# A nanobody against Fluviispira D-tyrosyl-tRNA(Tyr) deacylase

## The starting design

The starting design is a 112-residue nanobody (VHH) modelled against a helical face of D-tyrosyl-tRNA(Tyr) deacylase from Fluviispira. All structures, and all verdicts on whether a mutation helps binding, are computed rather than measured.

Target sequence: MHDDDLLVRCVVQRATHAEVIIEGKSQGSFTKGLVILFGIGFQKSQPEIPETDVPVLLNKFYPTFEKLAEKLISLRIFNDNDGKMNLSVKDIKGGLYLISQFTLFADCKKGNRPSFTLSARPYLAKPLYELFFETLQKKAEENKVLSGIFAANMQVLFCNDGPVTLTIEAGVKGIL

Starting binder sequence: EVQLVESGGGLVQAGGSLRLSCVASGIDISDDTMAWYRQPPGNERDWVATIIPDITLYADSVKGRFTVSRDNAKNTLYLQMNSLEPEDTATYYCWDVTEDIWGQGTLVTVSS

Folding the sequences together gives this model.
């Protein structure tokens, strides 16, 4: 199994007034927190991974997902009373919106149409996304944790407050 | 001797319920990643559910109808199956993913 090439890619945005709309229906909202775009993909090429190996991948990635969830909750990117980024989303009791985003693995080198061959196929990506959502919810305790629907057409509404945008990658061995 | 032994299979009418058990001996499954798989007649094994100590995940085809759980005092994994459909007919296998040990399977037949 070539799980060493498997990556999680997050784009984390400090946000106000976040809401996801799917087919005209709100998935919930928060007034201040993080919008987290979450993608699963590969560095070089996507191997053929049997569907029967999905639990093996879940088992291998779970420790990384615990570390990543703790990192996201603890990032000090919210301003304190002195205007310095010293507070975490936990400190401000903010919301977290987890949004599946396979296009984070776009390859834009050739022509004007992006290639997504490095993005993990849905049978892999969906259970990994769901595992991370549950892990994040568990680690967040009191914070509101919201999600979109995997692979849905979503309207993601928020103001990037700052702006503040971070990229975080993780592999089987942890945060990179 | 290390064993996983499934039980609770049988014949049930569509819409009915069954509870499968997987009793472990020779190993402690309390902190292991455990899974349920099923093999429909003439087909390959399909993933049904996984439990990662405290988190449960389900295949789309069973989500909302099936529940995986464990009882650490009895060293036993369960699969509660509700609203059963004929396409749920299969041999159901318990798998300790952490130790890579499979049970022998238990047959579930859902009649229309």
């Amino acid at each position: 199994m070539h799980d060493d090439d498997l990556l999680v890619r997050c784009v984390v945005q400090r946000a106000t007034h976040a809401e996801v709309i799917i087919e005209g229906k709100s998935q919930g909202s928060f007034t201040k927190g993080l919008v987290i775009l979450f993608g699963i993909g590969f560095q070089k090429s996507q191997p053929e991974i049997p569907e029967t190996d999905v639990p093996v991948l879940l088992n291998k990635f779970y420790p990384t997902f615990e570390k990543l969830a703790e990192k996201l909750i603890s990032l000090r990117i919210f301003n304190d009373n002195d205007g310095k980024m010293n507070l975490s989303v936990k400190d401000i009791k903010g919301g977290l919106y987890l949004i599946s985003q396979f296009t984070l693995f776009a390859d834009c080198k050739k022509g004007n149409r992006p290639s997504f061959t490095l993005s993990a196929r849905p049978y892999l990506a969906k259970p990994l996304y769901e595992l991370f959502f549950e892990t994040l919810q568990k680690k967040a305790e009191e914070n509101k944790v919201l999600s979109g629907i995997f692979a849905a057409n979503m309207q993601v509404l928020f103001c990037n407050d700052g702006p503040v945008t971070l990229t975080i990658e993780a592999g089987v061995k942890g945060i990179l | 001797e290390v064993q996983l032994v499934e039980s609770g299979g049988g014949l049930v009418q569509a819409g009915g319920s069954l509870r499968l058990s997987c009793v472990a001996s020779g190993i402690d499954i309390s902190d292991d990643t455990m899974a349920w798989y099923r093999q429909p007649p003439g087909n390959e094994r399909d993933w049904v559910a996984t439990i990662i100590p405290d988190i449960t995940l389900y295949a789309d085809s069973v989500k909302g109808r099936f529940t995986v759980s464990r009882d650490n005092a009895k060293n036993t994994l369960y699969l509660q199956m509700n609203s059963l459909e004929p396409e749920d007919t299969a041999t159901y296998y318990c798998w300790d993913v952490t130790e890579d040990i499979w049970g022998q399977g238990t047959l579930v037949t859902v009649s229309s």

Residues are numbered sequentially along each chain, not by an antibody scheme. Mutations always refer to the binder.

The binder's A35, Y37, W47, W95 and V97 gather around target P55. Binder Y37 also hydrogen-bonds to the backbone of target T52, and binder T33 to target N59. In CDR2, T50, I52, I55 and L57 cover a patch formed by the target's L58, Y62, E130, L131, E134 and T135. Salt bridges join binder D54, D60 and K63 to target K138, K126 and E130, respectively.

Each candidate is built on the running best and compared with it.

## The CDR1 and CDR2 loops

I55→L, in CDR2, is expected to weaken binding greatly. The isoleucine rests against target Y62, L131, E134 and T135, whereas leucine keeps the others but loses L131. The two side chains are isomers, so the likely cause is shape: moving the branch one carbon outward seems to spoil the fit. The starting design remains the running best.

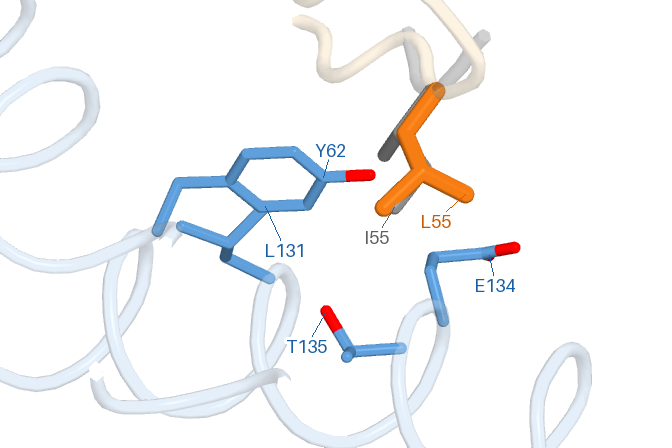
I55→L beside target Y62, L131, E134 and T135, with the old side chain gray, the new one orange and target residues blue. Dashes in these pictures mark polar contacts in a single prediction; the text counts only contacts that most of the models share.

D28→T, in CDR1, is predicted to leave the binder holding the target about as tightly as before. Neither residue makes a lasting contact with the target, which probably explains why removing the charge matters little. Elsewhere, binder I55 gains target K138 and binder W47 loses target P55. The mutation is not kept.

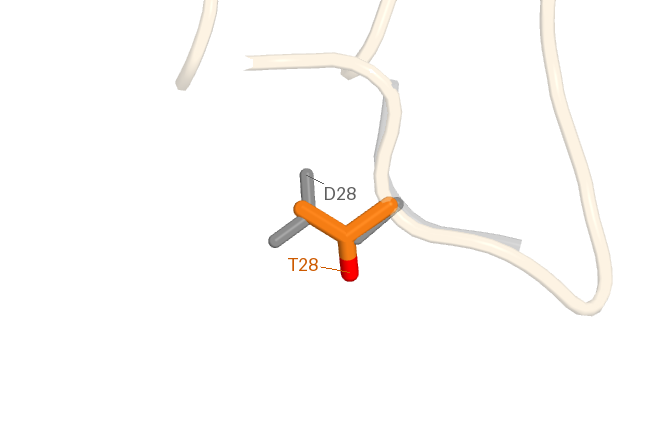
D28→T, with no target residue near enough to be drawn.

The sequence containing Y58→H, in CDR2, binds with roughly unchanged tightness in the model. The binder's tyrosine only grazes target E130, and histidine has no persistent contact, so there appears to be little to lose. This candidate is also set aside.

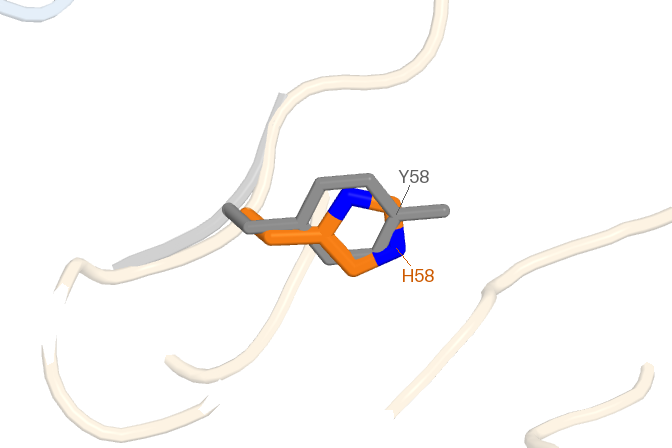
Y58→H, with no target residue within drawing range.

## CDR3 and target residues 55 to 59

The variant V97→P has lower predicted affinity than the running best. Valine lies against target P55 and V56, while proline reaches only V56. Proline also constrains the backbone and removes an amide hydrogen, either of which could compound the lost nonpolar contact. Valine stays.

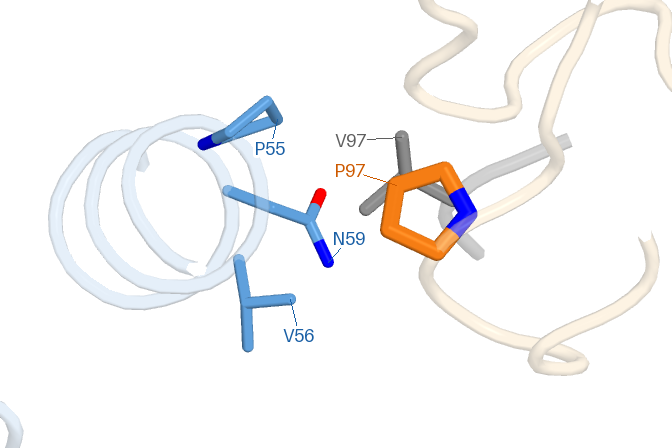
V97→P with target P55, V56 and N59.

The computed consequence of V97→I/T98→S is stronger binding. Isoleucine keeps target P55 and trades V56 for N59, while binder residue 98 only brushes N59 as either threonine or serine. In CDR2, binder P53 now meets target Y62 and binder I55 meets target K138. The longer side chain at 97 may fit the helix better, but neither mutation is tested alone, so the credit belongs to the pair. This candidate becomes the running best.

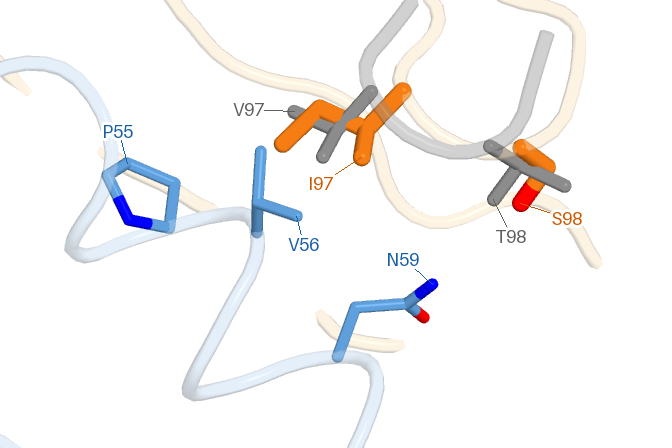
V97→I/T98→S with target P55, V56 and N59.

## CDR2 and the patch around target L131

L57→N is a large predicted loss for binding. The binder's leucine spans target L58, E130 and L131, but asparagine retains only L58. A polar amide is costly to strip of water and is probably a poor partner for these leucines and the aliphatic stem of the glutamate. The mutation is discarded.

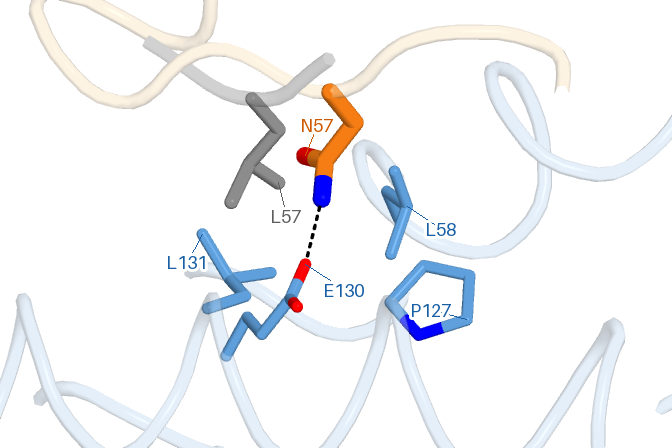
L57→N with target L58, P127, E130 and L131.

I55→F is expected to weaken binding. In the running best, the isoleucine touches target Y62, L131, E134, T135 and K138. Phenylalanine keeps L131 and E134 and picks up E130, but gives up Y62, T135 and K138. The flat ring seems to settle to one side of the site, so the added hydrophobic bulk brings no benefit. Isoleucine is retained.

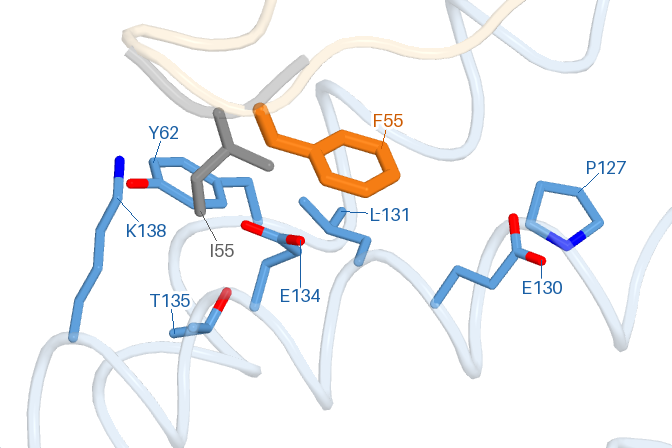
I55→F with target Y62, P127, E130, L131, E134, T135 and K138.

Put simply, P53→L/I55→R makes the modelled binder stick much less tightly. Binder residue 53 contacts target Y62 both before and after. Arginine forms a salt bridge with target E66 and still lies along L131, E134 and T135, but loses Y62 and K138. Binder L57 also gains target P127. The penalty could come from placing a charge on a partly nonpolar patch, from losing the proline that shapes the loop, or from both. Neither mutation is carried forward.

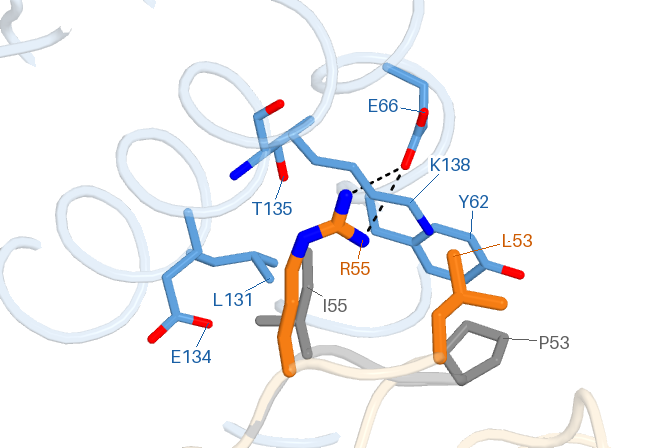
P53→L/I55→R with target Y62, E66, L131, E134, T135 and K138.

The sequence containing I55→L, now on the V97→I/T98→S background, is predicted to bind far more loosely. Leucine again misses target L131, and here K138 as well. Binder K63 is no longer close to the like-charged target K126, but any relief is evidently insufficient. The same result on both backgrounds supports a specific shape requirement at binder position 55, and the running best stands.

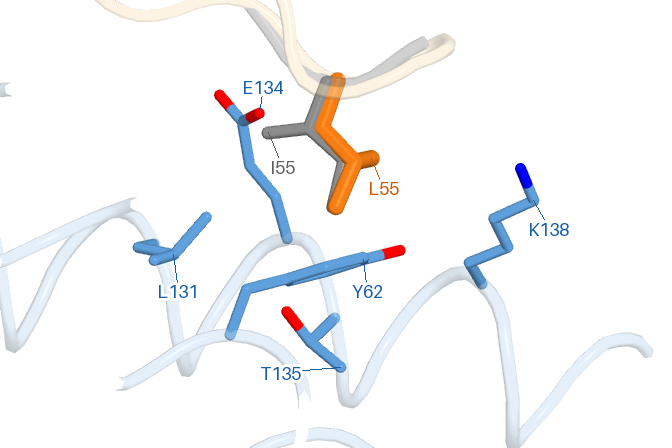
I55→L with target Y62, L131, E134, T135 and K138.

For I52→L/I55→L, computed affinity falls far below that of the running best. Binder I52 ordinarily sits against target L58, Y62 and L131, sharing the latter pair with binder I55. The double mutant cannot be placed reliably on the target, so its contacts cannot be interpreted. Because I55→L is strongly unfavorable by itself, the effect of I52→L remains unknown. The candidate is dropped.

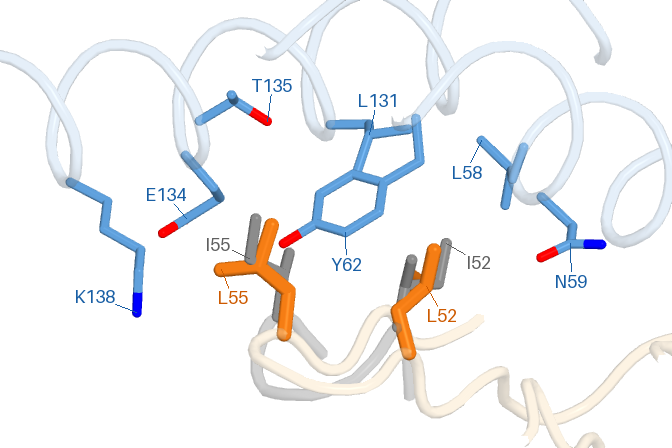
I52→L/I55→L with target L58, N59, Y62, L131, E134, T135 and K138.

The predicted consequence of L57→I is strengthened binding. Isoleucine preserves the leucine's contacts with target L58, E130 and L131 and adds P127. In the framework, binder W47 gains target V54. Branching next to the backbone appears to spread the same nonpolar volume more usefully over this surface. L57→I joins V97→I/T98→S in the running best.

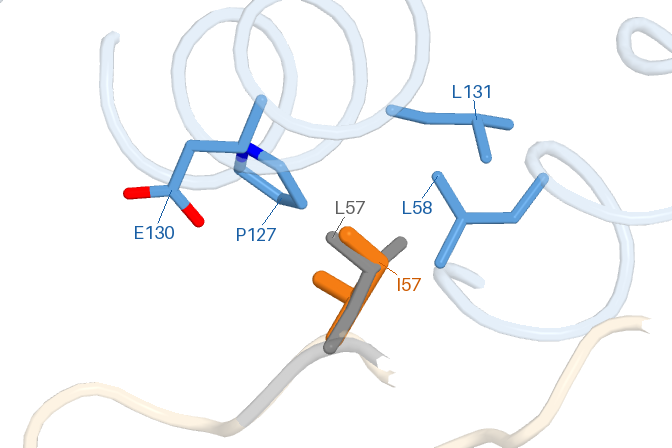
L57→I with target L58, P127, E130 and L131.

## CDR1 and CDR2 around target L58, N59 and Y62

T33→Q, in CDR1, is a major loss for binding in the model. Both threonine and glutamine lie against target N59 and hydrogen-bond to it, so the contacts do not explain the result. One possibility is that a longer, more flexible side chain pays more to hold the same interaction. Threonine stays.

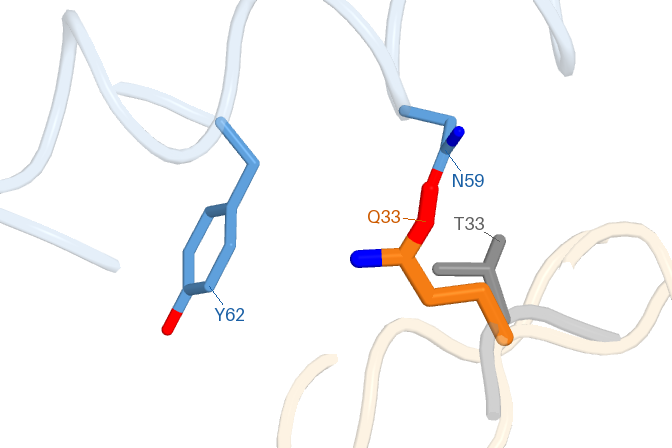
T33→Q with target N59 and Y62.

I55→V is expected to reduce binding. In the current model, isoleucine contacts target L131, E134, T135 and K138, while valine reaches only L131 and E134. Valine shares isoleucine's branch point but is one carbon shorter, which suggests that the site needs reach as well as branching. The running best is unchanged.

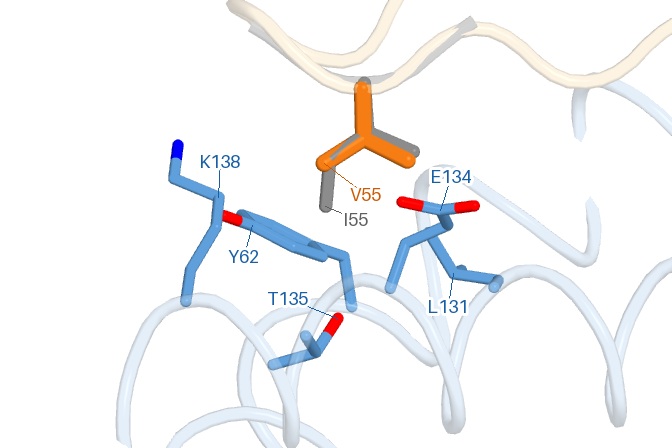
I55→V with target Y62, L131, E134, T135 and K138.

T33→E/I57→L is predicted to loosen the binder's hold considerably. Glutamate still lies against target N59, with a hydrogen bond now made to its backbone. Leucine at 57 gives up target P127, and binder T50 loses target P55. This candidate reverses a favorable mutation while lengthening and charging residue 33, so both changes plausibly contribute, in unknown shares. Neither is kept.

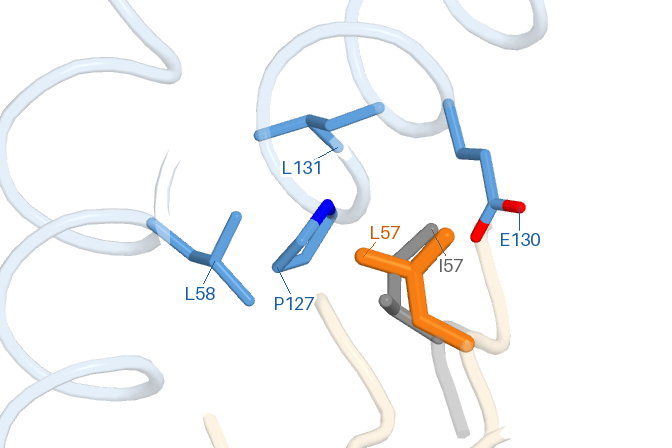
The I57→L mutation of this pair, with target L58, P127, E130 and L131.

The sequence containing T50→I, in CDR2, binds more tightly in the model. In the running best, threonine touches only target P55, whereas isoleucine extends across P55, L58 and N59. Replacing a hydroxyl with a larger nonpolar group probably fills the space against this helix more completely. The predicted gain comes even though binder I52 loses target L58 and binder D60 moves near the like-charged target E130. T50→I is added to the running best.

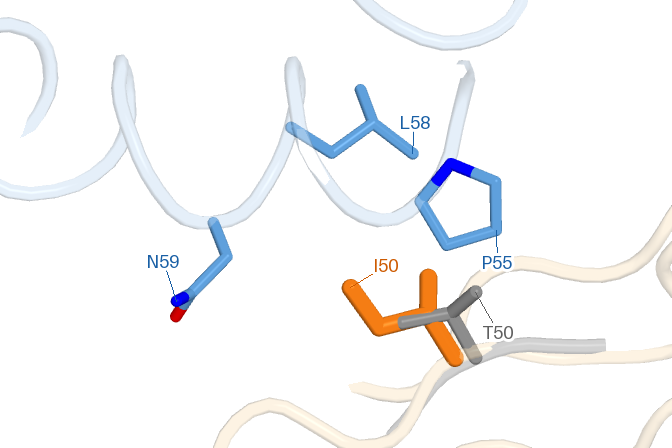
T50→I with target P55, L58 and N59.

With I57→P, predicted affinity is much lower than for the running best. Proline keeps target L58 but loses P127, E130 and L131. Its ring folds back onto the backbone, which limits its reach and may distort the strand. Like asparagine here, it fails to span the patch, suggesting that nonpolar character must come with enough length. Isoleucine is retained.

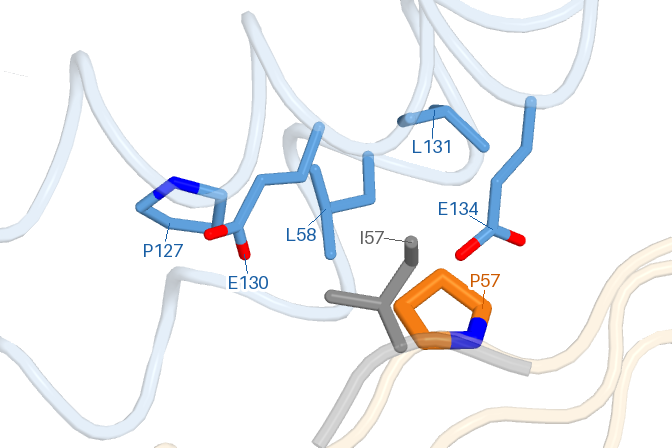
I57→P with target L58, P127, E130, L131 and E134.

## The assembled interface

The best design overall carries T50→I/L57→I/V97→I/T98→S. It is predicted to bind far better than the starting design, and its interface is modelled with confidence.

Final binder sequence: EVQLVESGGGLVQAGGSLRLSCVASGIDISDDTMAWYRQPPGNERDWVAIIIPDITIYADSVKGRFTVSRDNAKNTLYLQMNSLEPEDTATYYCWDISEDIWGQGTLVTVSS

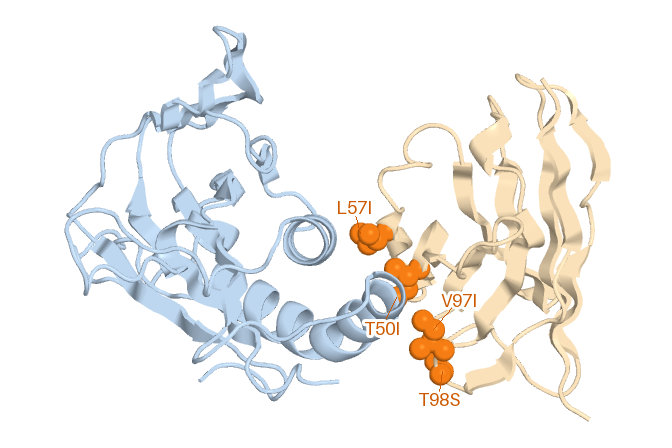
The whole final complex, with the target pale blue, the binder pale orange and side chains that differ from the start as orange spheres.

## What this target asks of a binder

The predictions favor branched aliphatic side chains closely fitted to the target's helices. In CDR2, this means isoleucine at 50 against target P55, L58 and N59, at 55 against target Y62, L131, E134 and T135, and at 57 against target L58, P127, E130 and L131. Binder I52 also covers target Y62 and L131, although it is never varied alone. In CDR3, I97 over target P55 is favored in combination with S98. In CDR1, the compact, polar T33 is the preferred partner for target N59.

Binder Y37, W47 and W95 supply aromatic contacts along target T52 to V56, and binder D54, D60 and K63 keep their salt bridges to target K138, K126 and E130. None of these binder residues is mutated, so their individual worth is unknown. Binder positions 28 and 58 tolerate the substitutions tried.

The predictions disfavor leucine, valine or phenylalanine at binder position 55, asparagine or proline at 57, proline at 97 and glutamine at 33. Arginine at 55 and glutamate at 33 also fare poorly, though only as parts of double mutations. On this surface, even exchanging isoleucine and leucine can change predicted binding markedly, so side-chain shape deserves as much attention as hydrophobicity.